Shaping a minibinder against Mycobacterium tuberculosis lumazine synthase

A proline in a surface loop is the landmark of this site on 6,7-dimethyl-8-ribityllumazine synthase from Mycobacterium tuberculosis. Beside the loop lie helices that present acidic side chains, lysines and a small hydrophobic patch. All structures and outcomes described here are computed, and none comes from an experiment.

The target sequence is: MKGGAGVPDLPSLDASGVRLAIVASSWHGKICDALLDGARKVAAGCGLDDPTVVRVLGAIEIPVVAQELARNHDAVVALGVVIRGQTPHFDYVCDAVTQGLTRVSLDSSTPIANGVLTTNTEEQALDRAGLPTSAEDKGAQATVAALATALTLRELRAHS

The starting 64-residue binder is: DDLDLMEFLFKRGAKSDDPEMARRAKKVLAAKDPEERKKYAREFLHYAYKKSGYDVASAEQWFQ

Predicted complex (target, then binder):
Amino acid sequence: MKGGAGVPDLPSLDASGVRLAIVASSWHGKICDALLDGARKVAAGCGLDDPTVVRVLGAIEIPVVAQELARNHDAVVALGVVIRGQTPHFDYVCDAVTQGLTRVSLDSSTPIANGVLTTNTEEQALDRAGLPTSAEDKGAQATVAALATALTLRELRAHS
Amino acid sequence: DDLDLMEFLFKRGAKSDDPEMARRAKKVLAAKDPEERKKYAREFLHYAYKKSGYDVASAEQWFQ
Repeated sequence: MKGGAGVPDLPSLDASGVRLAIVASSWHGKICDALLDGARKVAAGCGLDDPTVVRVLGAIEIPVVAQELARNHDAVVALGVVIRGQTPHFDYVCDAVTQGLTRVSLDSSTPIANGVLTTNTEEQALDRAGLPTSAEDKGAQATVAALATALTLRELRAHS
Repeated sequence: DDLDLMEFLFKRGAKSDDPEMARRAKKVLAAKDPEERKKYAREFLHYAYKKSGYDVASAEQWFQ
């Protein structure tokens, strides 16, 4: 997996048996599709060939869908793009997503990885979406985080 | 225009340690004709996606 300056190399994990879901919004769809490509590539590399994928219209819709997915999955990855000046309430949307995903995660005891890009410019979002020569792949990073956390929780739960 | 938004990626590619990536990126940056720019951008993205292990078909979304 590709790492950029200041970004740690993503570990290789064996997550066979982890039930992974991905919820991706649709605004800035080409960038969202690139995030999804990164997430799918990580999942396949960790032994998961067919994660559940659900699409929603906007980032606001992600937390309630993640809540439903958490009922029967071991990890959820949230993917989306919110760009300042292209949504009238940028700070409100970013807060709603962050607080919503955090609440879902804690309420369900399920890792909900936040791969929603929140940037000032479209160029900044492209630079984090895992395109060739981009600085980061947030979709890949969020997926590694989700799977690693699911495995950690599995281990903790096995000792209780 | 998607290619205009991607200009920074081509500039970074032109400075790549991979001479095949750099050569292709430089062709994109030097193109004056819009159809040549599109052709060279497609060639760059196809090479770069393949090099990164992504499906090359994903590159085509930027030319729709």

The proline, target P132, rests against binder helix 3. Helix 1 runs along target E122 to S134, while helix 4 faces target K30 and D37. Each variant is compared with the parent sequence, the best design so far, and its replacements are carried forward only where stated.

The first variant makes S58H and Q61R in helix 4. S58 hydrogen-bonds to target D37, and Q61 has a backbone hydrogen bond to target K30. The pair is computed to be favorable and enters the parent sequence. Both bonds persist, H58 packs against D37, and R61 lies along target K30 and D33 while forming a salt bridge with D37. Fuller, charge-matched coverage of this acidic patch probably helps.

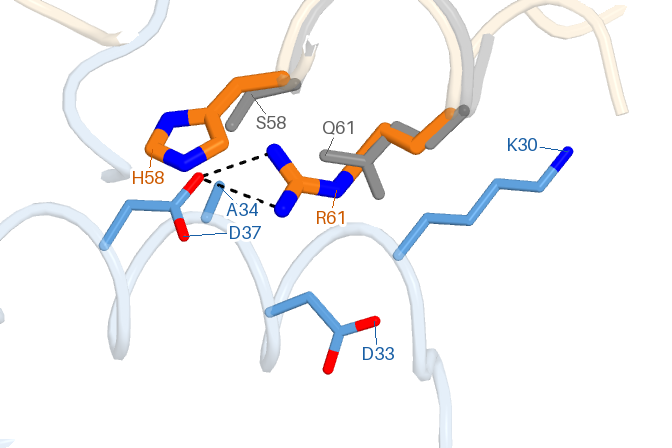
S58H and Q61R near target K30, D33 and D37, with old side chains gray, new ones orange and target residues blue. Throughout, dashed lines are the polar contacts of just the one model drawn; the description keeps to bonds found in a majority of the models.

D1S at the binder's amino terminus and K39R in helix 3 replace residues with no stable target contact. The calculation is indifferent to the pair. Neither new residue engages the target, which likely explains the result.

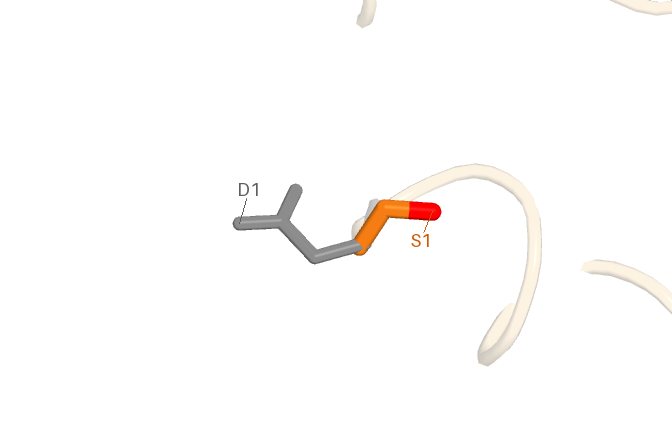
D1S, with no target residue close enough to draw.

L9F in helix 1 accompanies H58Y. L9 nestles against target L131 and S134, with a backbone hydrogen bond to T133, and H58 bonds to target D37. This variant is strongly disfavored by the calculation. No reliable binding arrangement emerges; the larger rings may crowd the interface, but neither can be singled out.

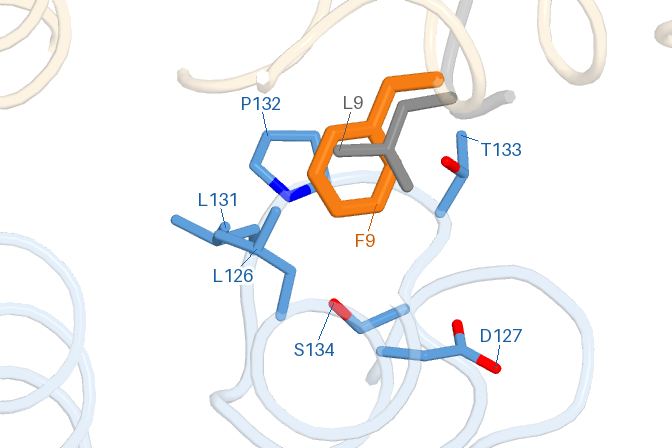
L9F near target L126, L131, T133 and S134.

L9M changes the same loop-facing leucine, while R61Y replaces the arginine paired with target D37. The combination is computed to be highly unfavorable. The binder cannot be placed with confidence, so loss of the salt bridge is only a possible cause.

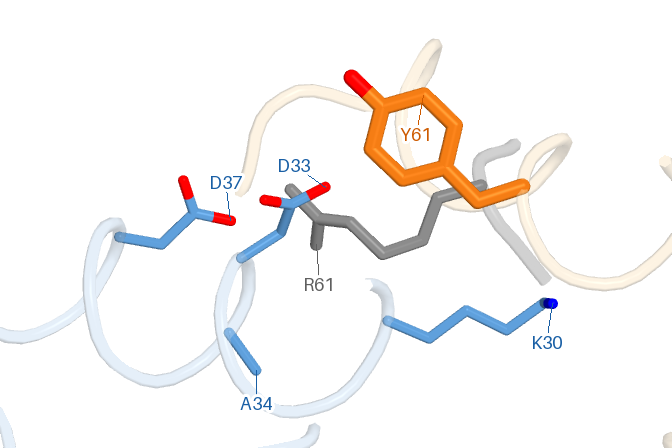
R61Y near target K30, D33 and D37.

D2Q alters a helix 1 aspartate that forms a salt bridge with target K30, and H58R alters the histidine on target D37. Together they are heavily disfavored by the calculation. The modelled complex is too uncertain to interpret, although it shows that adding a positive charge near an acid guarantees no gain.

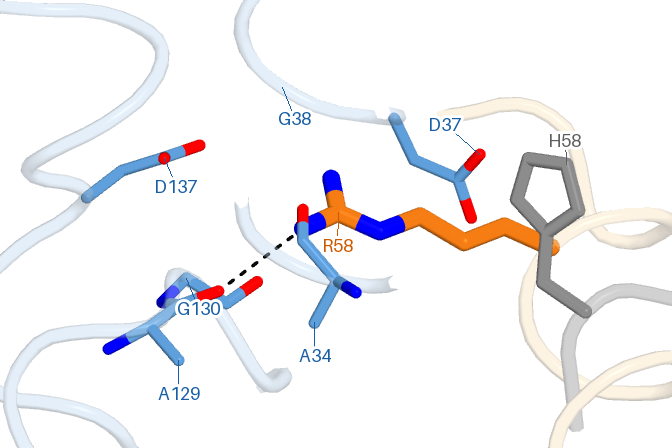
H58R near target D37, G130 and D137.

F8V and L9V shorten neighbors in helix 1, where F8 covers target E123, L126 and D127 and L9 meets the target loop. The variant is computed to be unfavorable. V8 gains a backbone hydrogen bond to E123 but loses L126, and V9 no longer reaches target S134. Short, branched valines probably fill this surface less well, and they are also poorer helix formers.

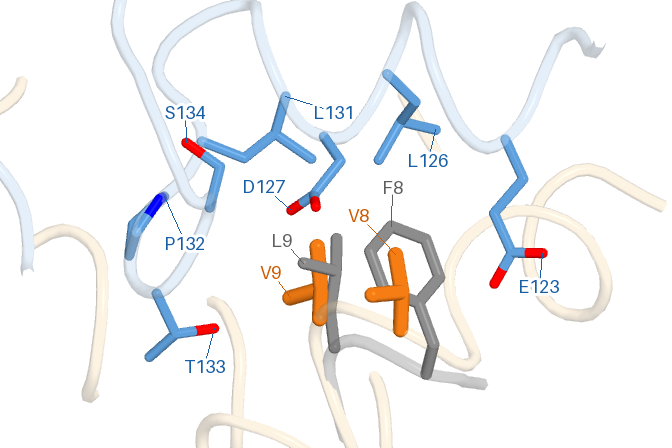
F8V and L9V near target E123, L126, L131 and S134.

H58N and R61M replace both helix 4 residues bonded to target D37. The calculation disfavors them by a wide margin. N58 still touches D37 and M61 touches target D33, but their hydrogen bonds and the salt bridge are gone, suggesting that packing alone serves this charged patch poorly.

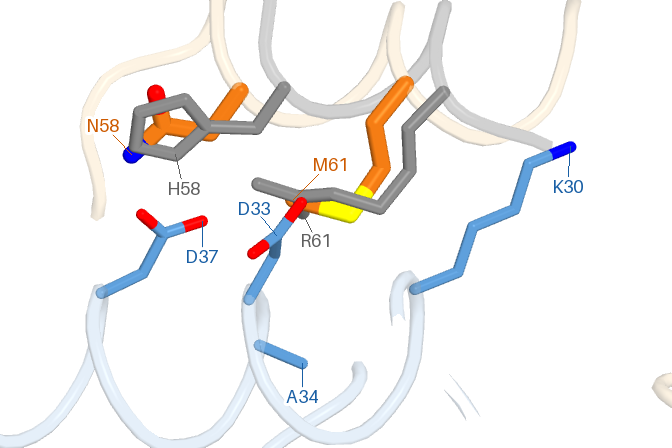
H58N and R61M near target K30, D33 and D37.

D2N changes the partner of target K30, and H58S returns the residue on target D37 to serine. The computed effect is neutral. N2 only grazes K30, whereas S58 keeps a hydrogen bond to D37. The D2 salt bridge and histidine ring thus seem dispensable, which hints that Q61R mattered more in the first variant.

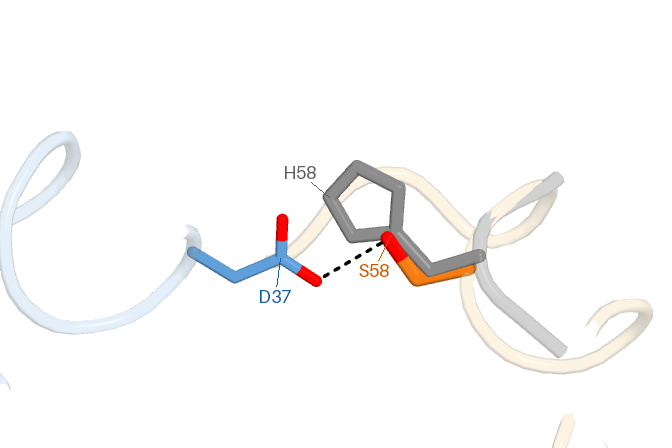
H58S beside target D37.

S52E in helix 3 is paired with Y54K in the following loop. S52 brushes target K41, while Y54 lies on target D37, G38 and K41 and hydrogen-bonds to D137. This variant is favored by the calculation and becomes the parent sequence. E52 contacts target M1 and P132 and bonds to the backbone of T133; K54 bonds to the backbone of target G130; and binder G53 gains a backbone bond to K41. The shared benefit plausibly comes from long polar side chains reaching the loop's exposed main chain.

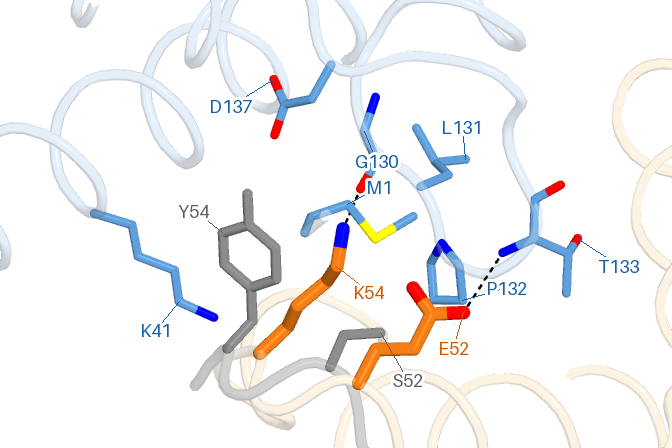
S52E and Y54K near target K41, G130, P132 and T133.

L5N and L9H make helix 1 more polar where L5 meets target E122 and L9 meets target L131 and S134. The result is essentially level with the parent sequence. N5 touches target E122 and E123, and H9 adds hydrogen bonds to S134 and the backbone of target L126, perhaps compensating for lost hydrophobic packing.

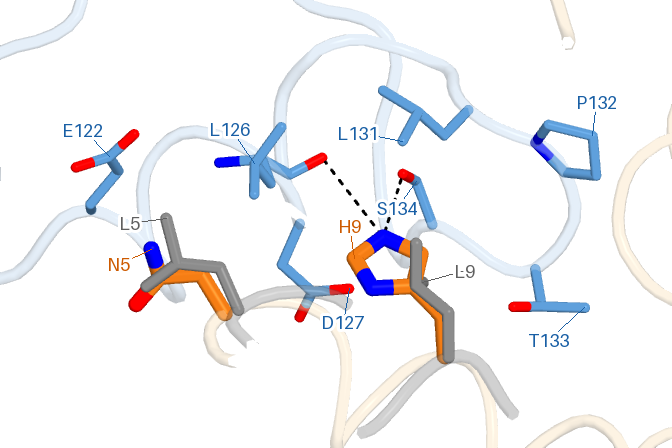
L5N and L9H near target E122, L126 and S134.

D2W replaces the acid facing target K30, and R12H replaces a helix 1 arginine that pairs with target D127 and bonds to the T133 backbone. The calculation shows no clear preference. Both salt bridges disappear, but H12 retains the T133 bond and W2 spreads over target K30, I31 and L126. New packing may offset the lost charge pairs.

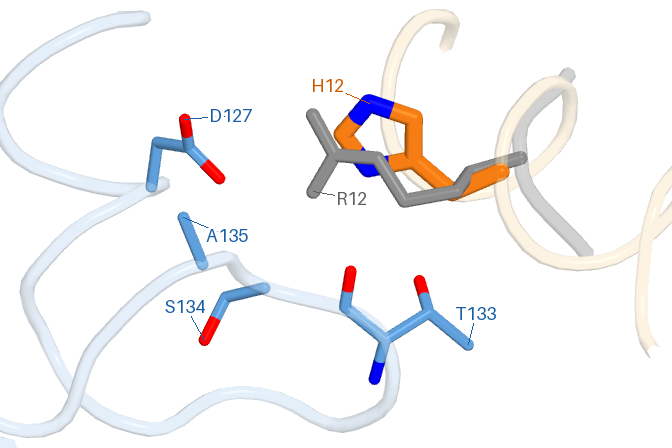
R12H near target D127 and T133.

L5A trims the leucine on target E122, while E52N shortens the glutamate contacting target M1, P132 and T133. The variant is computed to be neutral. A5 makes only glancing contact, and N52 forms a backbone bond to target K41. Binder K54 exchanges its bond to target G130 for a salt bridge with D137, so this region apparently has more than one workable arrangement.

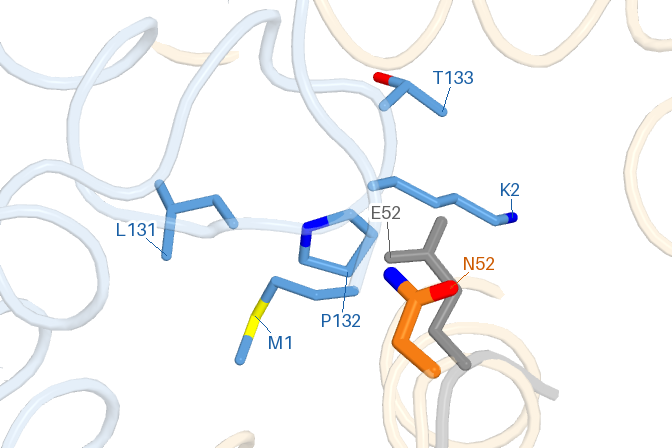
E52N near target M1, P132 and T133.

G13D in helix 1 and M21Y in helix 2 change residues that scarcely reach target T133. The pair is neither favored nor disfavored. Both new side chains contact T133, D13 through a hydrogen bond, but binder L9 loses its hold on the loop. The gains and losses may cancel.

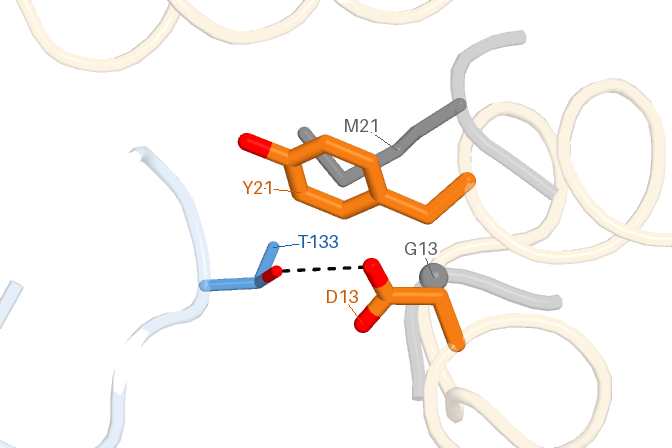
G13D and M21Y beside target T133.

D2E and Q64W alter residues that engage target K30, D2 by a salt bridge and the terminal Q64 by a backbone hydrogen bond. The calculation disfavors this variant. Both interactions survive, while binder E52 loses its bond to target T133. Since that loss was tolerated earlier, the contacts offer no clear explanation.

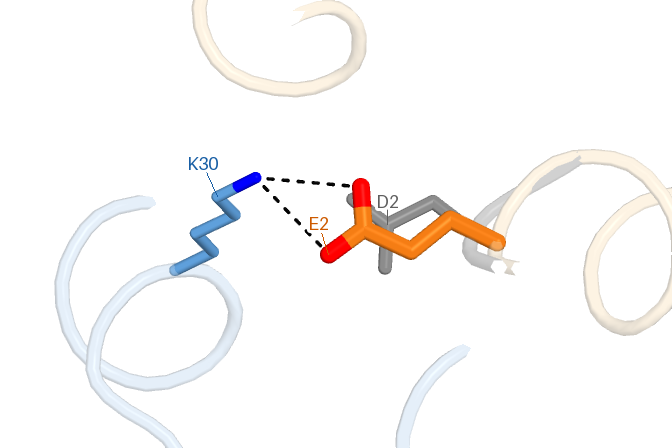
D2E beside target K30.

L9N replaces the leucine against target L131 and S134, and Q64D the glutamine at target K30. Their effect is computed to be very unfavorable. N9 hydrogen-bonds to target P132 and T133, and D64 pairs with K30. However, binder R61 loses its packing against target K30 and D33, and binder W62 leaves target L126. The new polar bonds seem not to repay the lost packing.

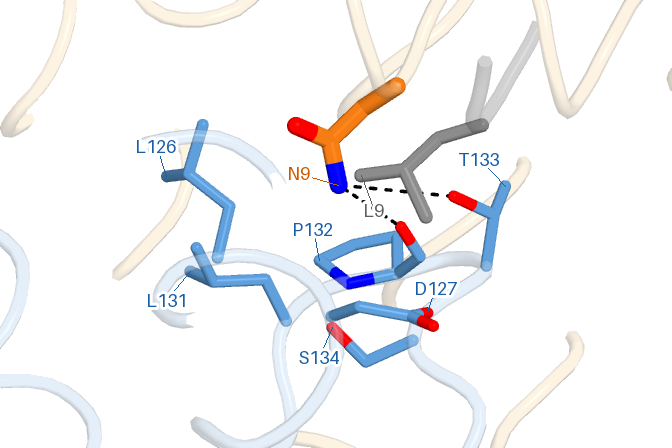
L9N near target L131, P132 and T133.

L5Y changes the residue on target E122, and W62Y the helix 4 tryptophan spanning target K30, L126 and L131. This pair is sharply disfavored by the calculation. Y5 reaches L126, but Y62 no longer does, and binder D2 and Q64 lose their bonds to K30. The smaller ring at position 62 may bridge the patch poorly, though L5Y could also contribute.

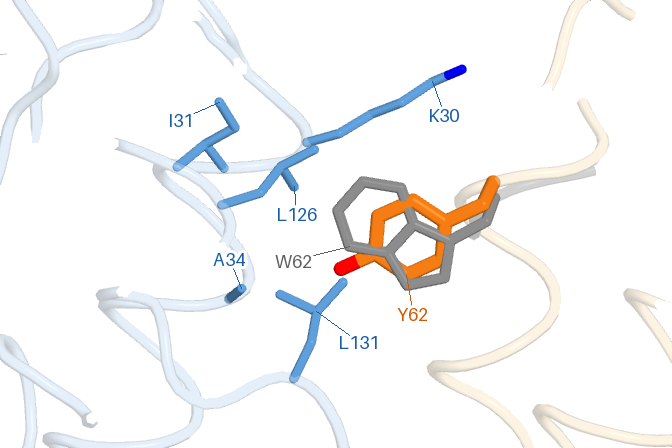
W62Y near target K30, L126 and L131.

D2I and L5S replace the aspartate paired with target K30 and the leucine on target E122. The variant is computed to be slightly favorable and is carried forward as the parent sequence. I2 rests on target E122 and L126, while S5 hydrogen-bonds to E122 and touches E123. Binder M6 now meets target L126 and L131, and W62 adds target I31, suggesting a somewhat closer hydrophobic fit.

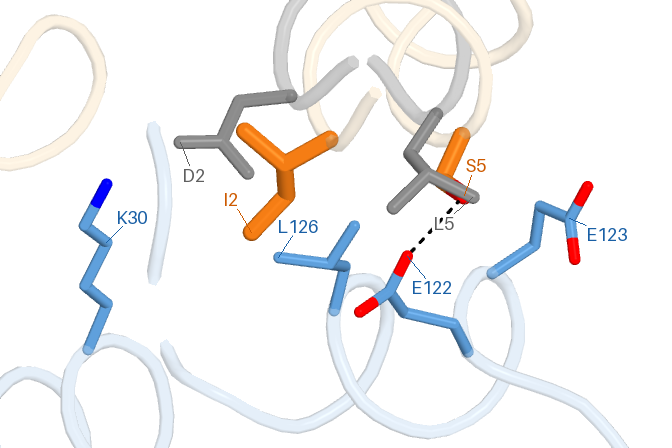
D2I and L5S near target K30, E122, E123 and L126.

M21N changes a residue at the fringe of target T133, and E52M the glutamate that touches target P132 and bonds to the T133 backbone. The calculation finds the pair strongly unfavorable. It yields no trustworthy placement of the binder. Methionine cannot reproduce the glutamate's hydrogen bond, but asparagine was tolerated without it, so the cause remains uncertain.

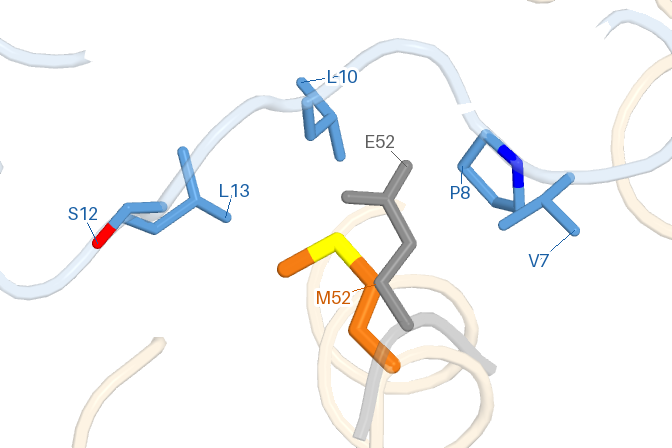
E52M, with the old binder laid onto the new pose, near target V7, P8, L10 and L13.

S5N replaces the serine bonded to target E122, and L9S the leucine lying on target L131, T133 and S134. This variant is computed to be unfavorable. N5 preserves the E122 bond, while S9 trades packing for hydrogen bonds to target P132 and T133. As with valine and asparagine, position 9 may be underfilled.

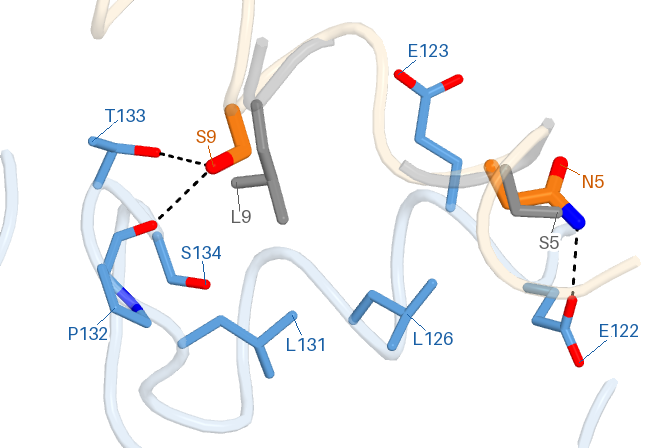
S5N and L9S near target E122, L131, P132 and T133.

The best design overall carries D2I, L5S, S52E, Y54K, S58H and Q61R. It is strongly favored over the start, and its interface is predicted with confidence. Its sequence is: DILDSMEFLFKRGAKSDDPEMARRAKKVLAAKDPEERKKYAREFLHYAYKKEGKDVAHAERWFQ

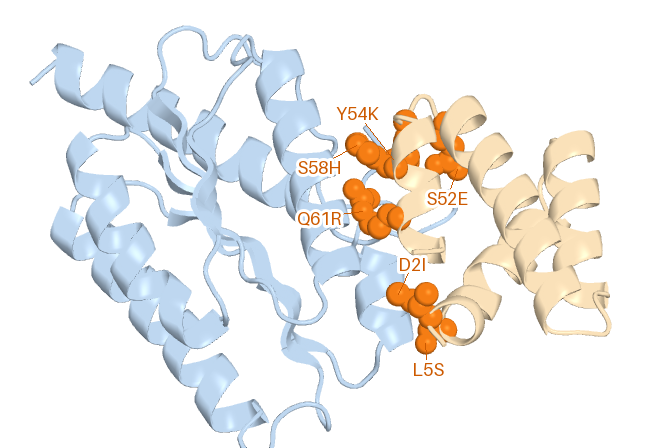
The whole final complex, with the target pale blue, the binder pale orange and side chains that differ from the start as orange spheres.

The predictions favor a hydrophobic center bordered by matched polar groups, although paired replacements make each positional preference an inference. Binder F8, L9 and W62, supported by I2 and M6, cover the patch around target L126 and L131. Large aromatics suit positions 8 and 62, and leucine suits position 9, where histidine is also tolerated. At target D37, the preferred partners are arginine at binder position 61 and histidine or serine at 58. Around target P132, binder A48 and Y49 provide packing, while glutamate at 52 and lysine at 54 together reach the loop backbone. Serine at 5 and arginine at 12 complement target E122 and D127, though both positions accept alternatives. The predictions argue against shrinking the central side chains, placing phenylalanine or methionine at 9, putting tyrosine or arginine at 58 or methionine at 52, removing the charge at 61, and gaining hydrogen bonds at the expense of central packing.